The surface this binder covers on Endonuclease VII has a largely nonpolar middle, formed by helices and neighbouring loops, with arginines and lysines around its rim. The binder, a 76-residue minibinder, lays its second and third helices across that surface and trails a long, acidic N-terminal loop. Every structure and every effect on binding described here is computed, and none is measured.

The target: MFLATTRRSPRMTRVPTCKDCIADGITTIRKPALTRAGNPVPGKRCVTHHRDRRKAARETAREQRLIDTYDIDLDEYDKIKDYQGGKCAICRIATGARRALAVDHDHATGYIRGCLCKPCNVMLGRARDSTEFFERAIEYLKSPPAFAVIGKRIAPIEREKLSARAELDT

The starting binder: YYYGYDGDDDDDDAAGDAYINDPIFNMLMGEFTLAFIILKDLEENGADPEAIEAARQALEAIFYAMEDWEDAQDQG

Folding the sequences together gives this model.
């Protein structure tokens, strides 16, 4: 009868030490996540699981802040965002991928209004939510008073640009 | 809006954002506000699609310049 265990294999030290890899049944050795000091993170988690765990913790904390501040949960936030097309309701550019869209509320009524990027939220604040201000600004741009007084006068600083464009069109 | 600005993780800094009085931030805010108003006016008046797209791209460029500037401040 032959004994099959005549040498120490390269140790079972080649098995995962990441708690989440072990729990998931992952047998491959993944890169360990390290602190700035070079020490293993809690649970000896691999980079992948450490990243995922931190992401889940941020999501939980984010939802609690939404509930505490606005009385909406993350599902309701996502429904509002989806209703707006996944973007800031005003500029329709910002997706929230780098900086999440802020929940906006009406200070006079307390009502939740939507999700805005920081520039749009600041713009509303500077105009104090005044629809009249924005209407007048649009009217000004549509019918500049100078057109009525002196006609369409082109500023000298802009003439070269306009002349170059006209020449390209010929 | 800005003094009611109590967002999620990226927006927890209410009206206390350190750069709200920064001259560069306020210049960029001015450019953003003007570009937004121009875009909306063109859209409401049914301007040529090419003019609308140019205005949208101008607004988008300003927005990303603001995000780049903010990221540079936050990472210091």
């Amino acid at each position: 009868m032959f004994l099959a265990t005549t040498r120490r294999s390269p140790r079972m030290t080649r098995v995962p030490t990441c708690k989440d890899c072990i729990a998931d049944g992952i047998t491959t050795i993944r890169k360990p996540a390290l602190t700035r000091a070079g020490n293993p993170v809690p649970g000896k988690r691999c980079v992948t699981h450490h990243r995922d765990r931190r992401k889940a913790a941020r999501e939980t904390a984010r939802e609690q802040r939404l509930i505490d501040t606005y009385d909406i949960d993350l599902d309701e936030y996502d429904k509002i965002k989806d209703y707006q097309g996944g973007k800031c309701a005003i500029c329709r550019i910002a997706t929230g991928a780098r900086r999440a869209l802020a929940v906006d509320h009406d200070h006079a009524t307390g009502y939740i209004r939507g999700c805005l990027c920081k520039p749009c939220n600041v713009m509303l604040g500077r105009a104090r939510d005044s629809t009249e201000f924005f209407e007048r600004a649009i009217e000004y741009l549509k019918s500049p008073p100078a057109f009525a007084v002196i006609g369409k006068r082109i500023a000298p600083i802009e003439r070269e640009k306009l002349s170059a464009r006209a020449e390209l069109d010929t | 809006y800005y003094y009611g600005y109590d967002g999620d993780d990226d927006d927890d800094d209410a009206a206390g954002d350190a750069y709200i009085n920064d001259p560069i931030f306020n210049m960029l805010m001015g450019e953003f506000t003007l570009a937004f108003i121009i875009l909306k006016d063109l859209e409401e008046n049914g301007a040529d699609p090419e003019a609308i797209e140019a205005a949208r791209q101008a607004l988008e460029a300003i927005f990303y310049a603001m995000e780049d500037w903010e990221d540079a401040q936050d990472q210091g």

Each step applies one or more mutations to the reference, the best design so far, and compares the variant with it. Mutations always refer to binder residues.

Can you estimate whether E60P strengthens, weakens or preserves binding? Weakens, by this estimate. The binder's E60, in helix 3, rests against target I93, and with proline there the model finds no reliable placement for the binder. Proline lacks the backbone NH that a helix needs for hydrogen bonding, so it probably distorts this part of the binding face.

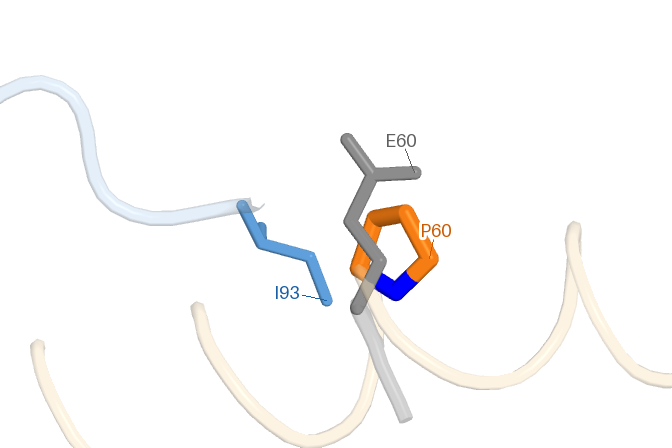
E60P beside target I93, with the old side chain gray, the new one orange and target residues blue. The close-ups each come from a single predicted structure, whose polar contacts are dashed; only those that persist from model to model count as bonds in the text.

Does D10E damage the interface? No, predicted binding likely holds. Position 10 lies in the binder's loop and makes no lasting contact as either aspartate or glutamate. The mutation keeps the charge and adds only a methylene group, so the reference stays.

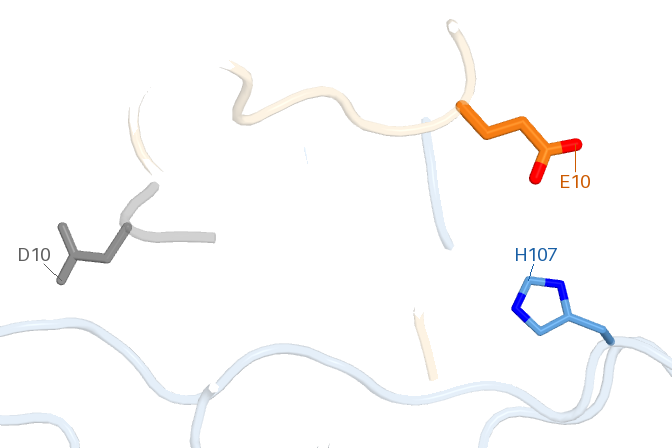
D10E, shown with target H107.

Would D6E+N26A be a stronger or a weaker candidate? Neither; it seems equivalent in the prediction. The binder's loop residue D6 only grazes target T69, and E6 finds no regular partner. In helix 2, alanine removes N26's hydrogen bond to target R126, and binder M29 also leaves that arginine as the pose shifts. Contact with R126 therefore appears dispensable here.

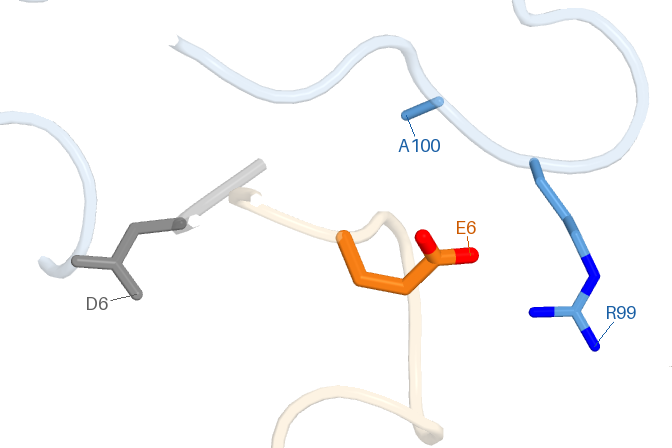
D6E, shown with target R99 and A100.

Consider Y3L+D10E+F36L+L59I. Does it raise, lower or preserve binding? Lowers it, the model predicts, and no dependable pose remains. In the reference, loop residue Y3 touches target H107, F36 in helix 2 sits against target I90, C91 and M123, and L59 in helix 3 meets target I93. D10E was harmless alone. A smaller side chain at 36 could leave a gap, and β-branched isoleucine could fit poorly at 59, but this step cannot separate the causes.

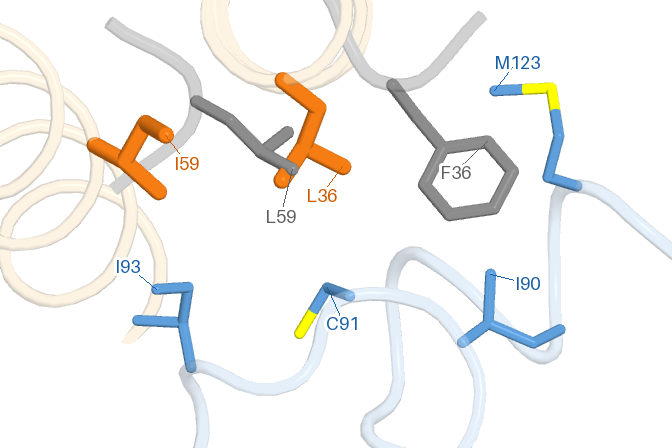
F36L and L59I, shown with target I90, C91, I93 and M123.

What is your best estimate for F32L+F63L: stronger, weaker or unchanged binding? Weaker, by this estimate. The binder's F32, in helix 2, covers target P119 and C120, while F63, in helix 3, spans target I93, A94, C117 and P119. With both rings gone, the complex cannot be modelled with confidence. Leucine is still hydrophobic but offers no broad, flat face, which suggests that size and shape matter at one or both positions.

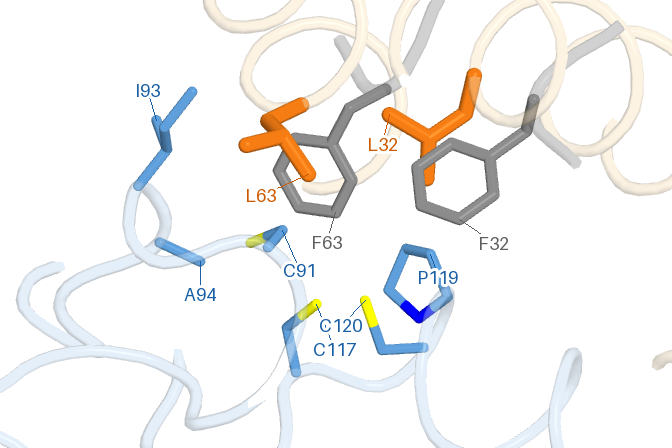
F32L and F63L among target C91, I93, A94, C117, P119 and C120.

Can you tell whether D12Y+L59Y damages the interface? Yes, predicted binding likely suffers, and the binder's position becomes uncertain. Its loop residue D12 has no lasting contact to lose, whereas L59 lies against target I93. A bulky tyrosine might crowd that spot, though the two mutations are not tested apart.

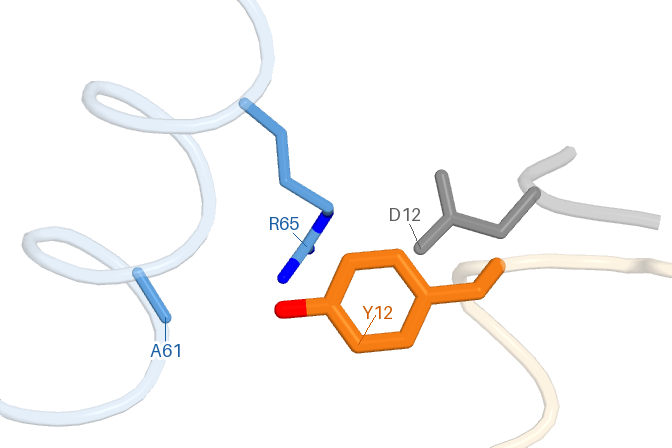
D12Y, shown with target A61 and R65.

Would the Y5W variant be a stronger or a weaker candidate for binding? Neither, the prediction suggests. The binder's Y5 has no steady partner, but the larger tryptophan reaches from the loop to target K118. The pose shifts, bringing binder F25 against K118 and binder N45 against target K142. More contact does not necessarily make a better design, and the mutation is not kept.

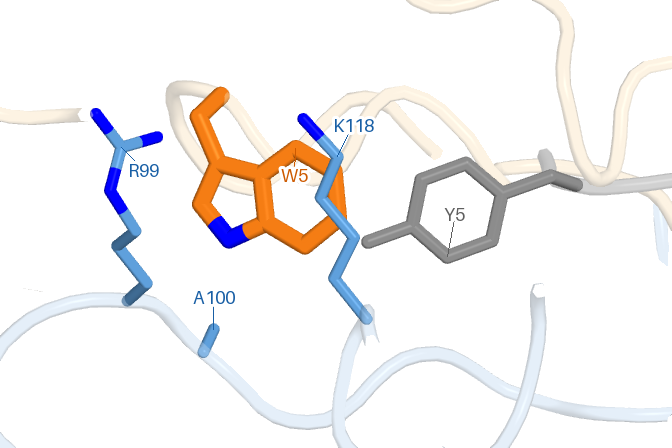
Y5W, shown with target R99, A100 and K118.

Consider Y3D. Does it raise, lower or preserve binding? Preserves it, as modelled. Aspartate only brushes target H107, where the tyrosine ring made fuller contact. Meanwhile, the backbone of binder Y1 hydrogen-bonds to that of target H105, and the backbone of binder Y2 to target N121, perhaps in compensation. The ring at position 3 seems optional, which makes its loss a less likely explanation for the Y3L+D10E+F36L+L59I result.

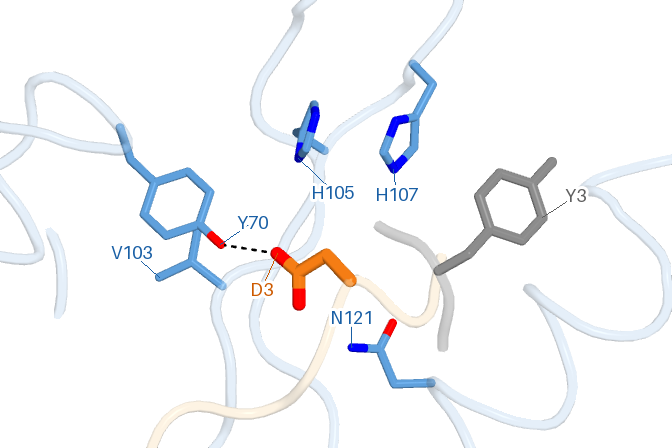
Y3D, shown with target Y70, V103, H105, H107 and N121.

Do you expect D12Q to strengthen, weaken or preserve binding? It preserves it, by this estimate. Neither side chain holds on to the target from this loop position, so the charge appears unimportant. That tolerance turns suspicion toward L59Y in the earlier pair, although glutamine is no direct test of tyrosine.

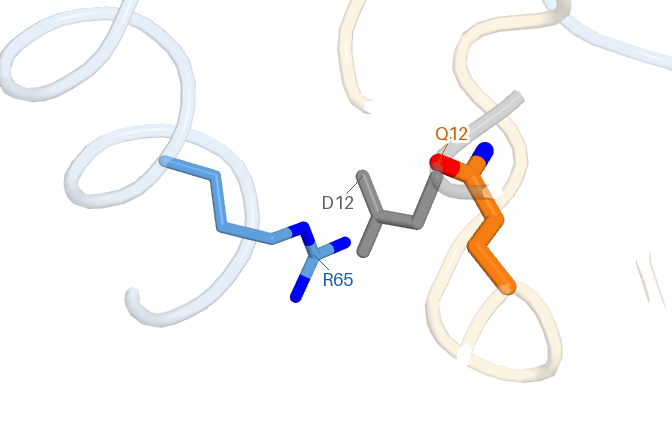
D12Q, shown with target R65.

Does D6Y harm the interface? No, computed binding likely holds. Where the binder's aspartate skimmed target T69, tyrosine hydrogen-bonds to target R62 and leans against R62 and L66. As the pose shifts, binder Y1 and Y2 gain backbone hydrogen bonds to target H105 and N121, while binder M29 loses target R126. The new contacts bring no net benefit, possibly because pinning down a flexible loop costs entropy, and the starting design remains the reference.

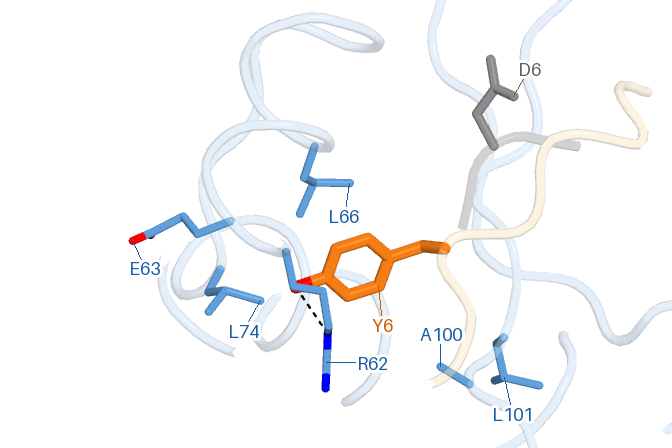
D6Y, shown with target R62, E63, L66, L74, A100 and L101.

Would E67N make a stronger or a weaker candidate? Weaker, it seems from the model. The binder's E67, in helix 3, lies along target R98 and forms a salt bridge with it. Asparagine is shorter, uncharged and less comfortable in a helix, and the variant has no convincing pose. This arginine probably needs an acidic partner that can reach it.

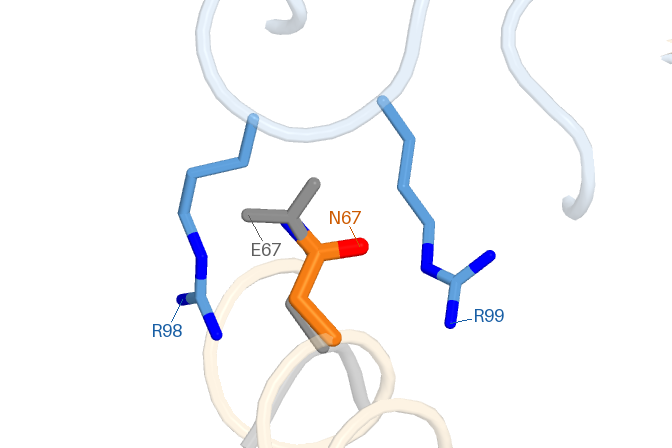
E67N, shown with target R98 and R99.

Consider M29Q. Does it raise, lower or preserve binding? Raises it, and by a large predicted margin. In helix 2, the binder's methionine touches target P119, V122, M123 and R126. Glutamine keeps P119 and V122 and adds a hydrogen bond to the backbone of P119. The pose shifts, and binder E70 gains a backbone hydrogen bond to target R99 and a salt bridge with target K118.

Why might a polar residue suit so nonpolar a patch? Glutamine has roughly methionine's length, but its amide can satisfy a backbone carbonyl that methionine could only cover. That directional bond plausibly fixes the helix in place. M29Q becomes the reference.

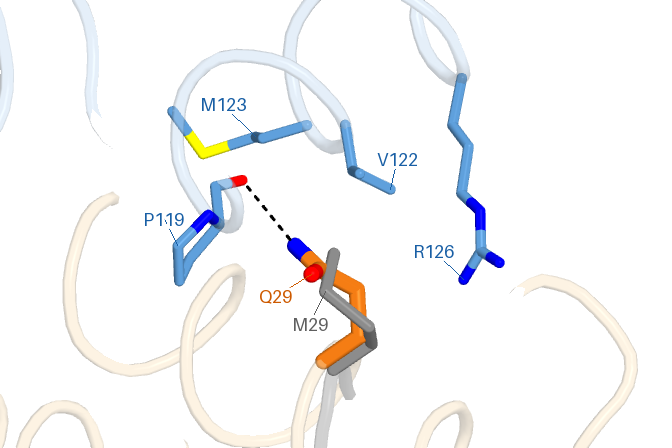
M29Q among target P119, V122, M123 and R126.

Can you estimate whether E70D strengthens, weakens or preserves binding? Preserves it, by this estimate. The binder's E70, in helix 3, lies against target R99 and K118 and forms salt bridges with both. The shorter aspartate keeps the K118 salt bridge and the backbone hydrogen bond and packing with R99, but loses the R99 salt bridge and the packing with K118. Binder Y19 now meets K118 and binder F25 meets target V122, perhaps offsetting the loss. The reference is unchanged.

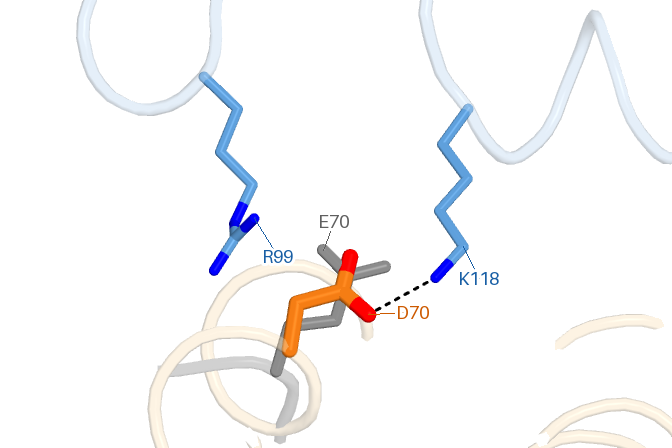
E70D, shown with target R99 and K118.

Would you say L59Q damages the interface? Yes, predicted binding likely suffers, and severely. The binder's leucine meets target I93, and with glutamine no trustworthy pose is found. An amide facing a hydrocarbon side chain would give up water with nothing to bond to in return. Isoleucine and tyrosine here also accompanied losses, though alongside other mutations, so leucine's shape may matter as well as its hydrophobicity.

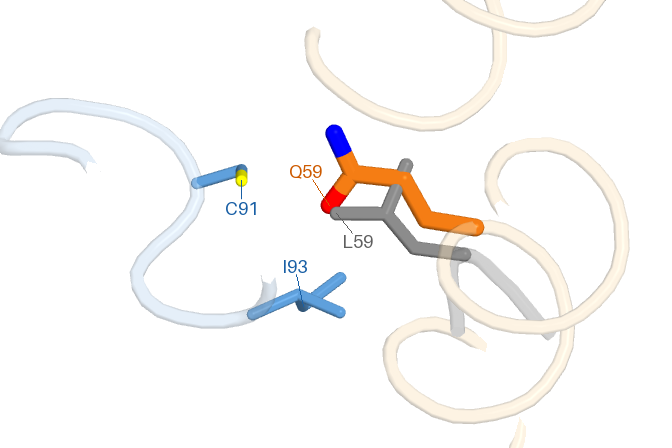
L59Q, shown with target C91 and I93.

Would G4N+E70M be a stronger or a weaker candidate? Stronger, it seems from the prediction. The binder's G4 lightly touches target Y70, A102 and N121 from the loop, and N4 keeps no regular contact. M70 gives up the salt bridges and backbone hydrogen bond of E70 but still lies against target R99 and K118, whose long hydrocarbon stems can suit methionine.

In the shifted pose, binder Y19 hydrogen-bonds to R99, binder E67 rests against it, and binder F25 reaches target V122. Charge at position 70 thus looks dispensable, although neither mutation can claim the gain alone. Both enter the reference.

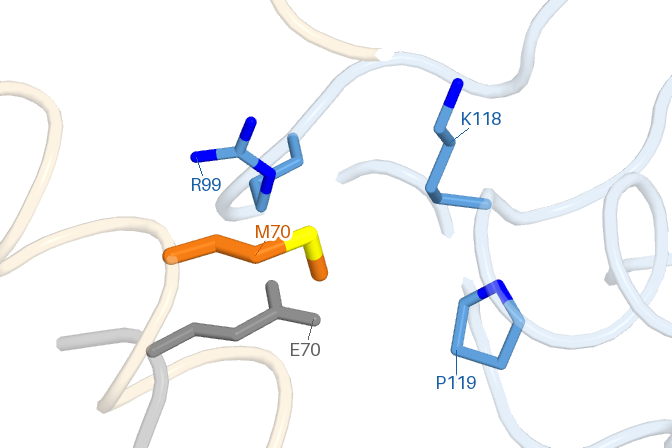
E70M, shown with target R99, K118 and P119.

Consider I37L. Does it raise, lower or preserve binding? Raises it, according to the model. In the current reference, I37 in helix 2 contacts target A137, I138 and L141. Leucine keeps A137 and I138, and a shift in pose lets binder L34 take over L141. Leucine favors helices more than isoleucine does and may seat this one better against the target's helix. The mutation is carried forward.

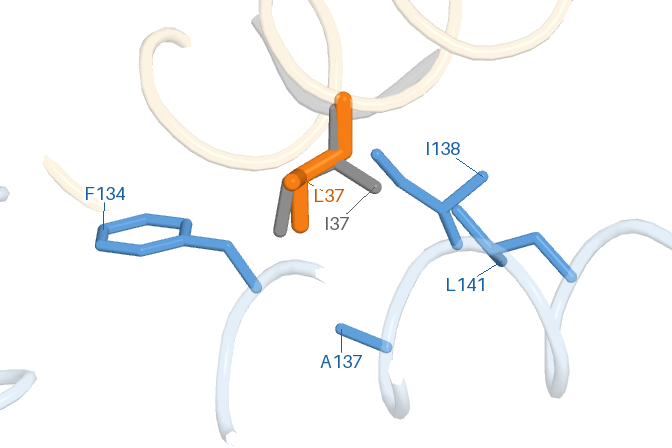
I37L, shown with target F134, A137, I138 and L141.

What is your best estimate for D6G+D41A+E44R+N45A: does it strengthen, weaken or preserve binding? Strengthens, by this estimate. Loop position 6 has no steady contact before or after. In helix 2, the binder's E44 only grazes target I138, whereas R44 forms salt bridges with target E135 and E139 and lies along I138 and K142. A41 trades D41's contact with I138 for target L141 and K142, and A45 touches K142 where N45 hydrogen-bonded to it. The pose shifts, bringing binder K40 against I138.

Replacing acids near the target's glutamates with arginine and small, helix-favoring alanine plausibly turns repulsion into attraction and allows a closer fit. No mutation is isolated, however, and the whole set joins the reference.

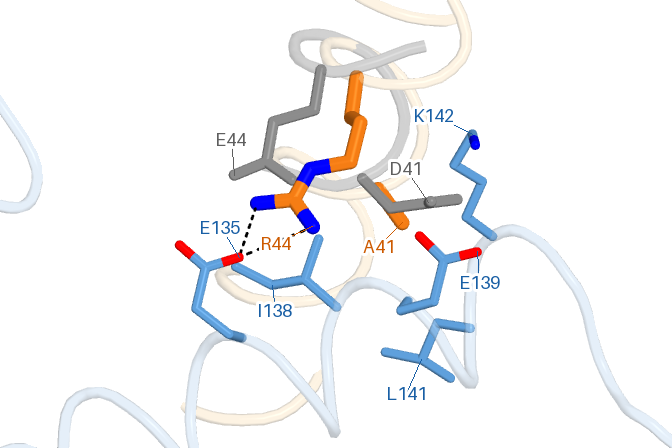
E44R and D41A, shown with target E135, I138, E139, L141 and K142.

The best design overall carries G4N+D6G+M29Q+I37L+D41A+E44R+N45A+E70M. It is predicted to bind far better than the start, and its interface is modelled with confidence.

Its sequence: YYYNYGGDDDDDDAAGDAYINDPIFNMLQGEFTLAFLILKALERAGADPEAIEAARQALEAIFYAMEDWMDAQDQG

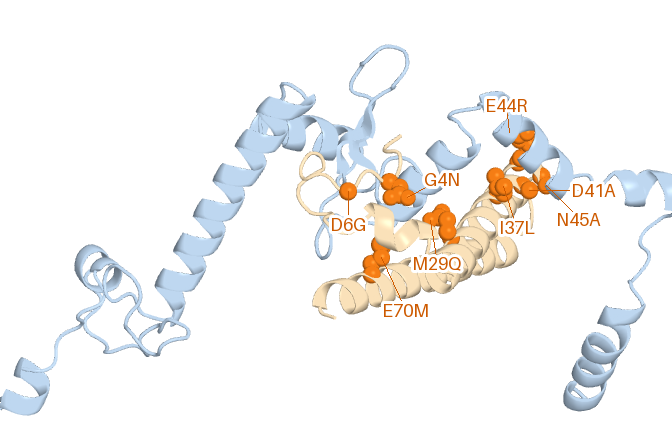
The final complex, with the target pale blue, the binder pale orange and side chains that differ from the start as orange spheres.

So what does this target want from a binder? The predictions favor a hydrophobic centre, with binder F32, F36 and F63, tested only in combinations, covering the target surface around I90, I93, P119 and M123. They favor leucine at binder position 59 against target I93, leucine at 37 against the target's F134, A137 and I138, and above all glutamine at 29, hydrogen-bonded to the backbone of target P119.

At the rim, they favor complementary charges: binder E67, supported by D68, D71 and D74, facing target R98 and R99, and, as part of a group of mutations, arginine at 44 facing target E135 and E139 with alanines at 41 and 45. Binder position 70 accepts an acid or methionine, and the loop substitutions tried alone make little difference. The predictions argue against proline at 60, a polar side chain at 59, a short neutral one at 67, and shrinking the phenylalanines at 32 and 63 together.